Client: My target is a PIN domain-containing protein from Bacteroidota: MRYLLDTNILVFLLLNQEELSPRVRAIVKDYSNLLYTSSVCIVELLQLYRIRKVEQVYKTTDALLSALTKELYVEVLPFGKRQINTLMKLSIAPGHNDPFDHAVISHAIADRLTLISSDRKFEQYQSQRLSFVFNKR

The starting binder is this nanobody: QLQLQESGPGLVKPSETLSLTCTVSGGSISDSLRGWGWIRQPPGKGLEWIGHIYGADSTNYEPSLENRVTISVDTSKNQFSLKLSSVTAADTAVYYCARFLRLKEVDHRGQGTLVTVSS

Backbone model:
């Protein structure tokens, strides 16, 4: 199976693995599952690191990204024109105002990836062809 | 059923290179995305991760051992190996080869082989 991980799941993988539900942990541990994230999630992750909203276990942003890609084998996918076209067509759920969330949802739909997240608001997009796995913390 | 078996010398002199081989049976080291590597248990201590290789060429080593350790794969023999250079008495341990999941978890390991570093 092919999964797209949002920013909070990346933080859990890197820093707080106990926040992964048994289901999500089983998915992530299995090397036969292909793990991806969006380049927009990397932008957000780097911001969280720079403003010290995540623990400083990794001494540099290079070490943080290396742990994600080289140790955990998560591939970063570019958010480009095809994903933008999907975002243009996305019907935004009432009260869901986070543009990073909209980009990640559109990325998962456009590339036919199953999105993993702790945000229940993403359930509202399943009628628009989002495949979604909820991580109950 | 997947089985892993360690082989190599049980006695190594100080300053020399510890060299072990793991033979895999009941599965292929080349047919799937798997981590293959080594852990050890020094006398009276817990298990220590040494390192593993993922895919053809992605190696990860314990930082304190990084300068002395090499893990390599021979797909034609369905084997992988450990070389640990410049050994001291602190490297005396039971060595296990293992298959790794993500997050450094071990799902299969060998029976272990004691390697003693002694004059």
């Amino acid at each position: 199976m092919r999964y797209l991980l949002d920013t909070n799941i990346l933080v859990f993988l890197l820093l707080n693995q106990e926040e992964l539900s048994p289901r999500v942990r089983a998915i992530v541990k299995d090397y036969s599952n292909l793990l991806y994230t969006s380049s927009v999630c990397i932008v957000e992750l780097l911001q969280l690191y720079r403003i010290r909203k995540v623990e400083q276990v990794y001494k540099t942003t290079d070490a943080l990204l290396s742990a994600l890609t080289k140790e955990l084998y998560v591939e970063v996918l570019p958010f480009g024109k095809r994903q933008i076209n999907t975002l243009m067509k996305l019907s935004i759920a009432p009260g869901h105002n986070d543009p990073f969330d909209h980009a990640v949802i559109s990325h998962a739909i456009a590339d036919r990836l199953t999105l993993i997240s702790s945000d229940r608001k993403f359930e509202q997009y399943q009628s628009q062809r989002l495949s979604f796995v909820f991580n109950k913390r | 059923q997947l089985q892993l078996q360690e082989s190599g010398p049980g006695l190594v002199k100080p300053s020399e290179t510890l060299s072990l081989t793991c033979t895999v049976s009941g599965g292929s080291i080349s047919d799937s995305l798997r981590g293959w590597g080594w852990i050890r248990q020094p006398p009276g201590k817990g298990l220590e991760w040494i390192g593993h290789i993922y895919g053809a060429d992605s190696t990860n080593y314990e930082p304190s051992l990084e300068n002395r350790v090499t893990i390599s794969v021979d797909t034609s023999k369905n084997q992988f190996s450990l070389k640990l250079s410049s050994v001291t008495a602190a490297d005396t341990a039971v060595y296990y080869c293992a298959r790794f999941l993500r997050l450094k978890e071990v799902d299969h390991r060998g029976q272990g082989t004691l390697v003693t570093v002694s004059s």

Where do the two meet?

Consultant: Mainly at target residues 25 to 35, where a helix runs through a loop into a strand, and at nearby E71, L72 and Y73. Numbering is sequential along each chain, with no antibody scheme. In the binder's CDR3, R102 hydrogen-bonds to the target backbone, L101 and L103 rest against target K29, and E105 forms salt bridges with target R25 and K29. In CDR2, Y54, S58 and N60 together cover target Y31, E71 and Y73. All structures and binding effects here are computed predictions, not laboratory measurements.

Client: Does R102->W make this nanobody a better binder?

Consultant: No, it is predicted to be a far worse one. Arginine hydrogen-bonds to the backbone of target V28, D30, N33 and L72 while lying against V28, K29, Y31 and L35. With tryptophan, no reliable binding arrangement emerges, probably because its rigid ring cannot reproduce arginine's spread of hydrogen-bond donors.

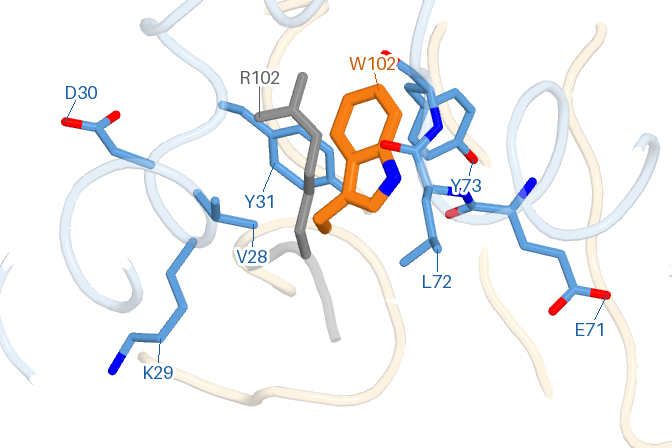
R102->W overlaid on the earlier pose, with the old side chain gray, the new one orange and target residues, including V28, D30 and L72, blue. Throughout, dashed lines are the polar contacts of just the one model drawn; only those that persist from model to model count as bonds in the text.

Client: Does R102->Y leave affinity intact?

Consultant: No, predicted affinity drops sharply, and again the binder cannot be placed with confidence. Tyrosine's hydroxyl seems a poor substitute for a positively charged group that can reach several backbone oxygens at once.

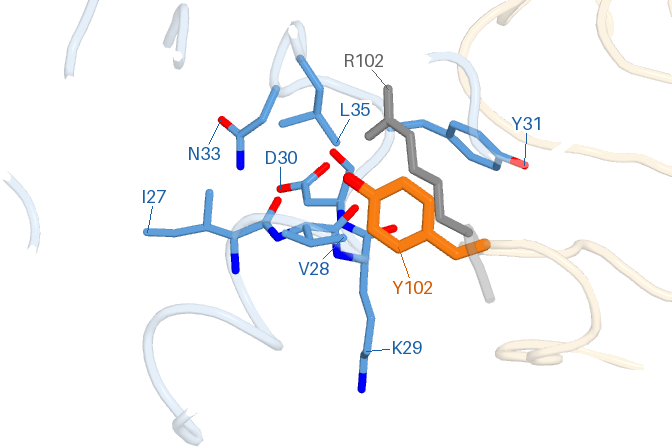
R102->Y overlaid on the earlier pose, near target V28, D30, Y31 and N33.

Client: Will the target be bound less tightly after E105->Y?

Consultant: Yes, much less tightly in the prediction. Glutamate pairs with the positive charges of target R25 and K29, which neutral tyrosine cannot do. Lost charge or added bulk could be responsible, but the new complex is too uncertain to say. The starting design remains the current lead.

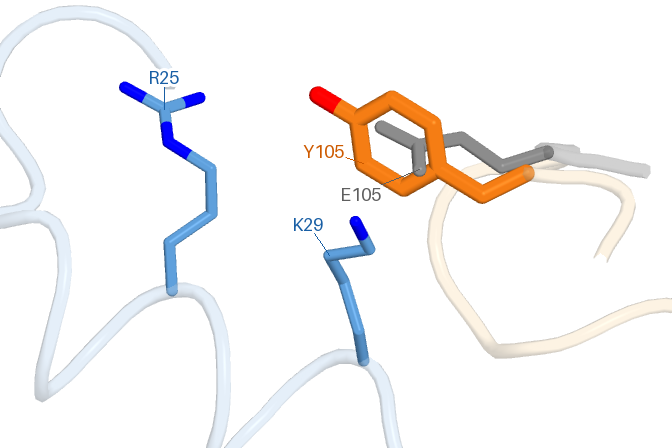
E105->Y beside target R25 and K29.

Client: Tell me whether L33->S, in CDR1, affects binding.

Consultant: It seems to: predicted binding improves, and this design becomes the current lead. Leucine only grazes target Y31, whereas serine makes a main-chain hydrogen bond with its backbone. Binder H52 also gains a hydrogen bond to Y31, and binder Y54 gains one to that residue's backbone. The smaller side chain may let the loops settle closer to the target.

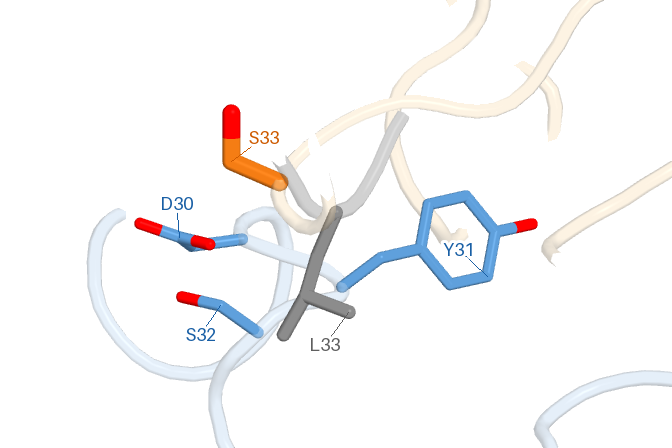
L33->S near target D30, Y31 and S32, with the old binder overlaid on the new pose.

Client: How does L103->W alter the interaction?

Consultant: It leaves the predicted strength about the same. Leucine touches target Q17, V28 and K29. Tryptophan keeps those, reaches L13, L20 and L72, and hydrogen-bonds to the L13 backbone. However, binder Y54 loses its bond to the backbone of target Y31, and binder S58 loses contact with target Y73, which may offset the gain. The swap is not kept.

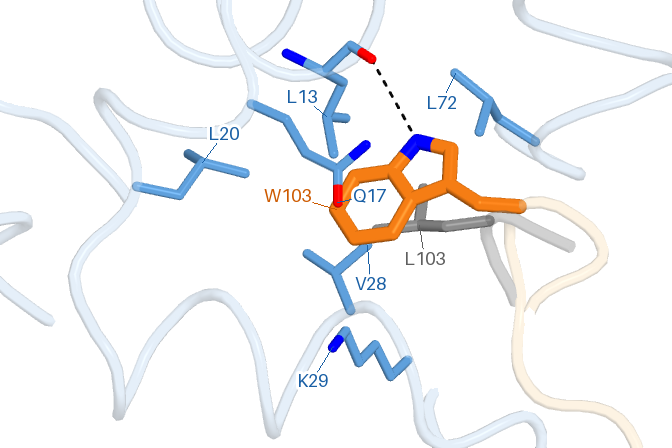
L103->W among target L13, Q17, L20, V28, K29 and L72.

Client: Does R102->F make the current lead a better binder?

Consultant: No, a far worse one is predicted, with no dependable placement on the target. Phenylalanine offers a hydrophobic surface, but its side chain can make none of arginine's hydrogen bonds to the target backbone.

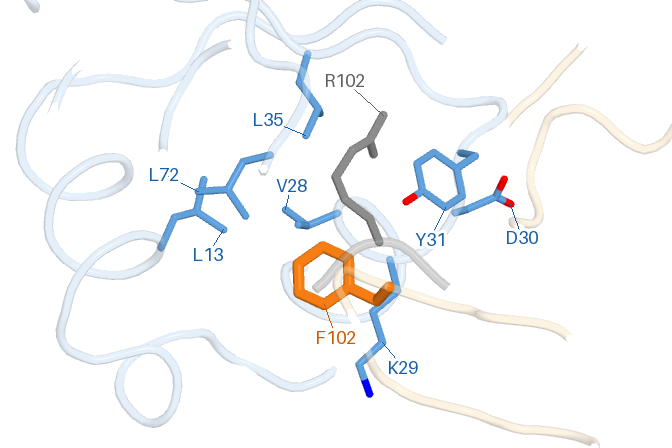
R102->F overlaid on the earlier pose, near target V28, Y31, L35 and L72.

Client: Is affinity intact after N60->F?

Consultant: No, computed affinity drops. Asparagine lies against target E71, while phenylalanine sits against target Y73 instead, and binder S58 gains a hydrogen bond to that tyrosine. A large nonpolar ring may suit this polar edge poorly, though the contacts alone don't explain the drop.

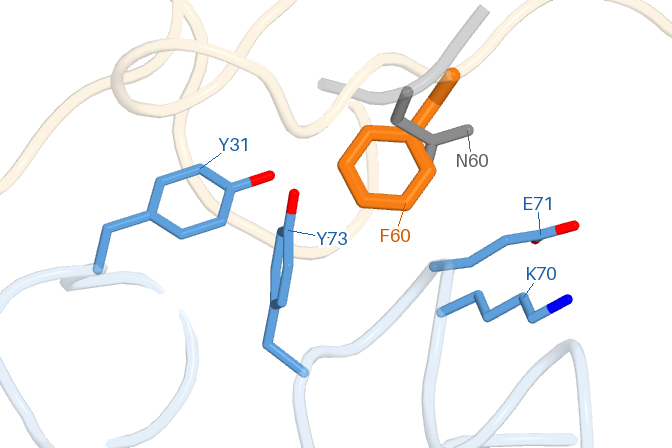
N60->F near target K70, E71 and Y73.

Client: Will the target be held less tightly after Y54->L?

Consultant: No, about equally tightly, as modelled. Leucine gives up tyrosine's hydrogen bond to the backbone of target Y31 but touches both Y31 and Y73. Binder S58 gains a hydrogen bond to target Y73, while binder L103 slips off target V28. These changes appear to balance, and the current lead stands.

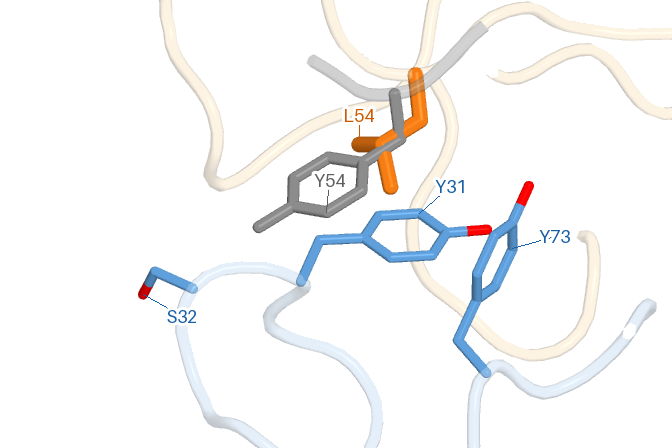
Y54->L beside target Y31, S32 and Y73.

Client: Tell me whether Y54->D affects binding.

Consultant: It seems to: predicted binding weakens. Aspartate touches target Y31 and Y73 and hydrogen-bonds to the latter. Binder R102 trades its bond to the backbone of target L72 for one to Y31 and picks up contact with Y73, while binder S58 and L103 lose touch with target Y73 and V28, respectively. Placing a charge against these aromatic rings probably costs more than the new bonds return.

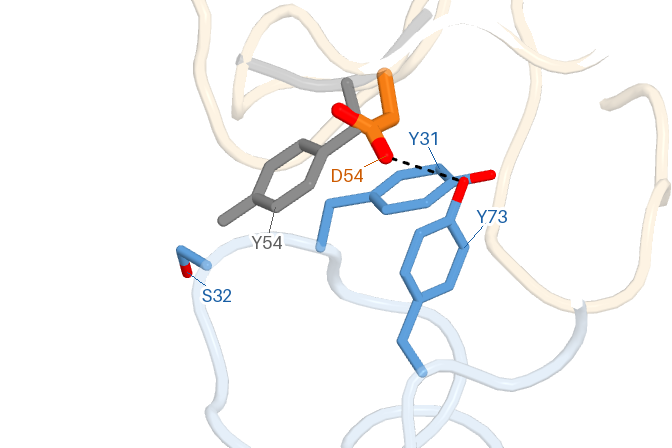
Y54->D beside target Y31, S32 and Y73.

Client: What does N60->D do to the interaction?

Consultant: Its computed strength is essentially unaltered. The residue leaves target E71 to touch and hydrogen-bond with Y73, which binder R102 now also contacts. Against that, binder Y54 and R102 lose their bonds to the backbone of target Y31 and L72, respectively, and binder S58 parts from target Y73. It looks like an even trade, so N60 stays.

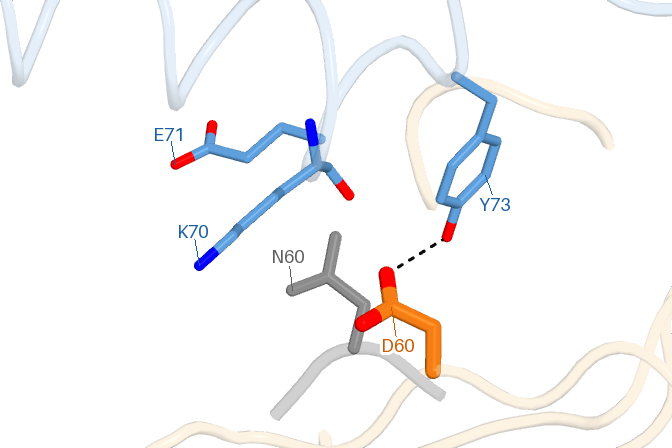
N60->D near target K70, E71 and Y73.

Client: Does Y54->V make for a better binder?

Consultant: Yes, the prediction says it does. Valine loses the bond to the backbone of target Y31 but nestles against Y31 and Y73. Binder N60 gains a hydrogen bond to the backbone of target K70, although binder L103 leaves target V28. Leucine at 54 touches the same rings without benefit, so valine's compact shape may be what helps. The current lead is now L33->S/Y54->V.

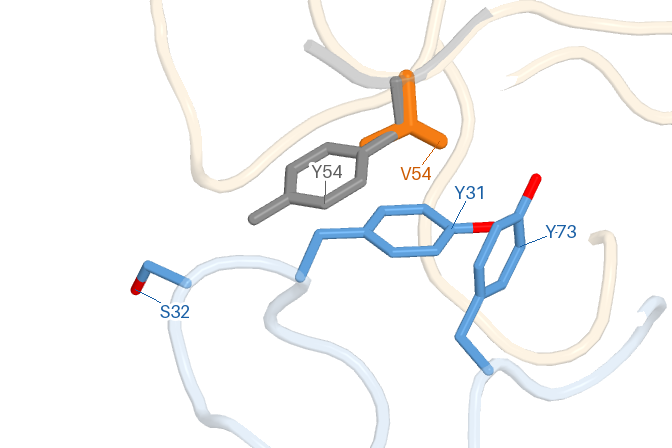
Y54->V beside target Y31, S32 and Y73.

Client: On that design, does L103->W leave affinity unchanged?

Consultant: No, predicted affinity actually increases, and the swap joins the current lead. Here leucine touches only target Q17. Tryptophan spreads across target L13, Q17, L20, V28, K29 and L72, a largely hydrophobic patch suited to its broad ring, and hydrogen-bonds to the L13 backbone. Binder N60 and R102 lose some packing, against target E71 and L72 respectively.

Tryptophan makes the same contacts as in the earlier design, so context seems to decide the outcome. It now replaces a less engaged leucine, and position 54 has no hydrogen bond left to lose.

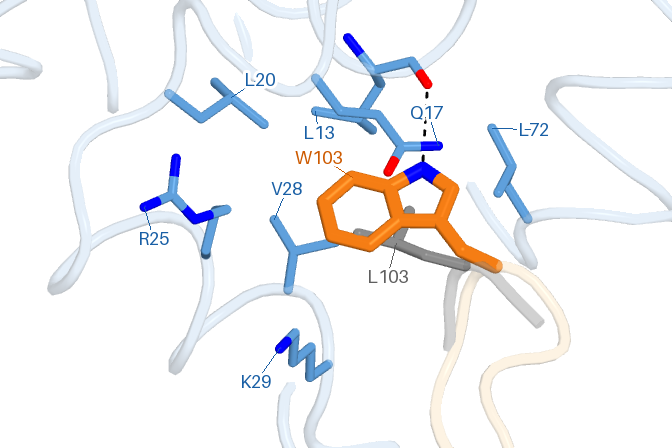
L103->W among target L13, Q17, L20, V28, K29 and L72.

Client: Will the target be bound less tightly after S33->Y?

Consultant: Yes, far less tightly, by the prediction. Tyrosine leans on target S32, and the main-chain hydrogen bond with target Y31 disappears, as does the one between binder S32 and target S32. Binder R102 also loses packing against target V28. New links, a salt bridge from binder R34 to target D30 and a hydrogen bond from binder S58 to target Y73, don't compensate. As with leucine here, bulk seems to keep the backbones apart.

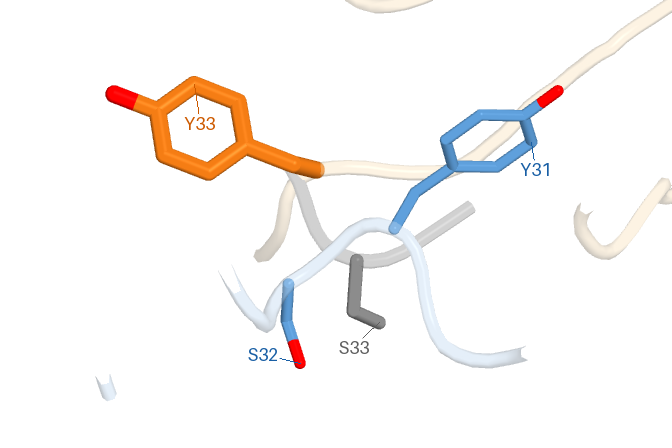
S33->Y near target Y31 and S32, with the old binder overlaid on the new pose.

Client: Tell me whether L101->N has an effect.

Consultant: It seems to: modelled binding weakens. Asparagine still touches target K29, its backbone gains a hydrogen bond to target Y31, and binder R102 regains packing against target L72. But binder E105 loses its contact and salt bridge with K29. Leucine may help hold that lysine's long side chain where the glutamate can reach it.

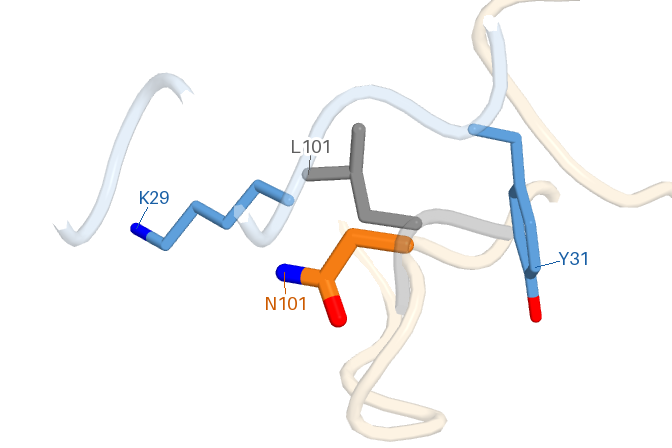
L101->N beside target K29 and Y31.

Client: How does L101->D alter the interaction?

Consultant: The predicted interaction is diminished. The contacts change just as with asparagine, including the lost salt bridge between binder E105 and target K29. A negative charge beside a lysine sounds attractive, but it apparently cannot replace leucine's nonpolar support. L101 stays.

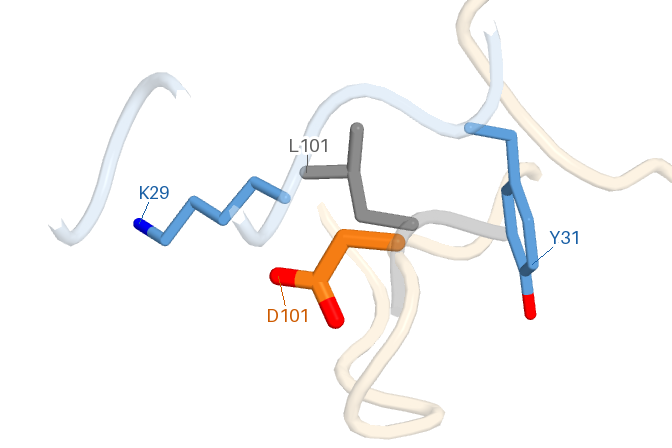
L101->D beside target K29 and Y31.

Client: Does R102->Y make a better binder of the current lead?

Consultant: No, a far worse one is expected, and no trustworthy complex emerges. Even with S33, V54 and W103 in place, the binder seems to depend on arginine's bonds to the backbone of target V28, D30, N33 and L72.

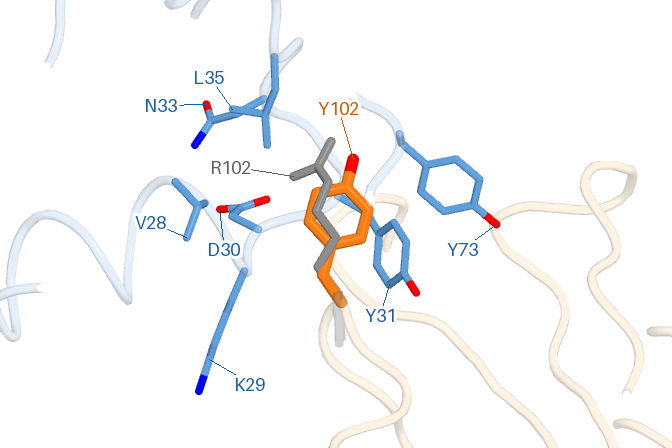
R102->Y overlaid on the earlier pose, near target V28, D30, Y31 and N33.

Client: Does H52->Y leave affinity intact?

Consultant: No, predicted affinity falls steeply. Histidine hydrogen-bonds to target Y31, and tyrosine does too, while adding packing against target Y31 and Y73. The contacts don't explain the loss, though the larger ring may crowd this spot.

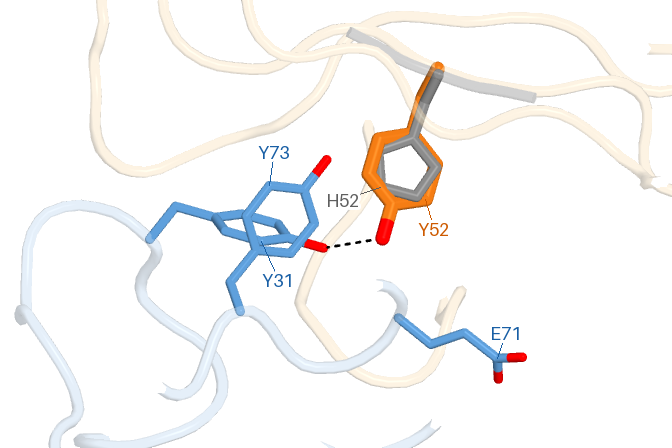
H52->Y near target Y31, E71 and Y73.

Client: Which design comes out best overall?

Consultant: L33->S/Y54->V/L103->W, which is predicted to bind far better than the start and has a confidently modelled interface. Its sequence is: QLQLQESGPGLVKPSETLSLTCTVSGGSISDSSRGWGWIRQPPGKGLEWIGHIVGADSTNYEPSLENRVTISVDTSKNQFSLKLSSVTAADTAVYYCARFLRWKEVDHRGQGTLVTVSS

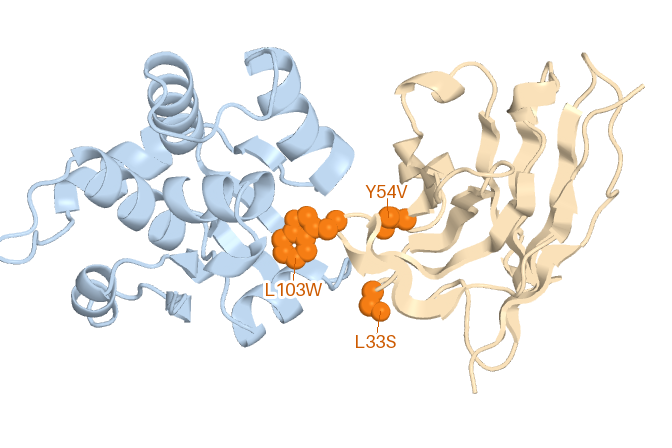
The whole final complex, with the target pale blue, the binder pale orange and the side chains changed by L33->S/Y54->V/L103->W as orange spheres.

Client: So what does this target want from a binder?

Consultant: The predictions favor a CDR3 built around arginine at 102, bonded to the backbone of target V28, D30, N33 and L72. Beside it, they favor leucine at 101 and glutamate at 105 to engage target K29, and tryptophan at 103 to cover the patch around target L13 and L20, though that benefit appears only with valine at 54.

In the other loops, they favor a small residue, serine, at binder position 33, where the backbones pair, and compact, nonpolar valine at 54 against target Y31 and Y73. Histidine suits binder position 52, and either asparagine or aspartate serves at 60.

They disfavor aromatic replacements at 102, tyrosine at 33, 52 or 105, phenylalanine at 60, aspartate at 54, and asparagine or aspartate at 101. Several of those swaps add contacts and still weaken predicted binding, so weigh each new contact against what the rest of the interface gives up.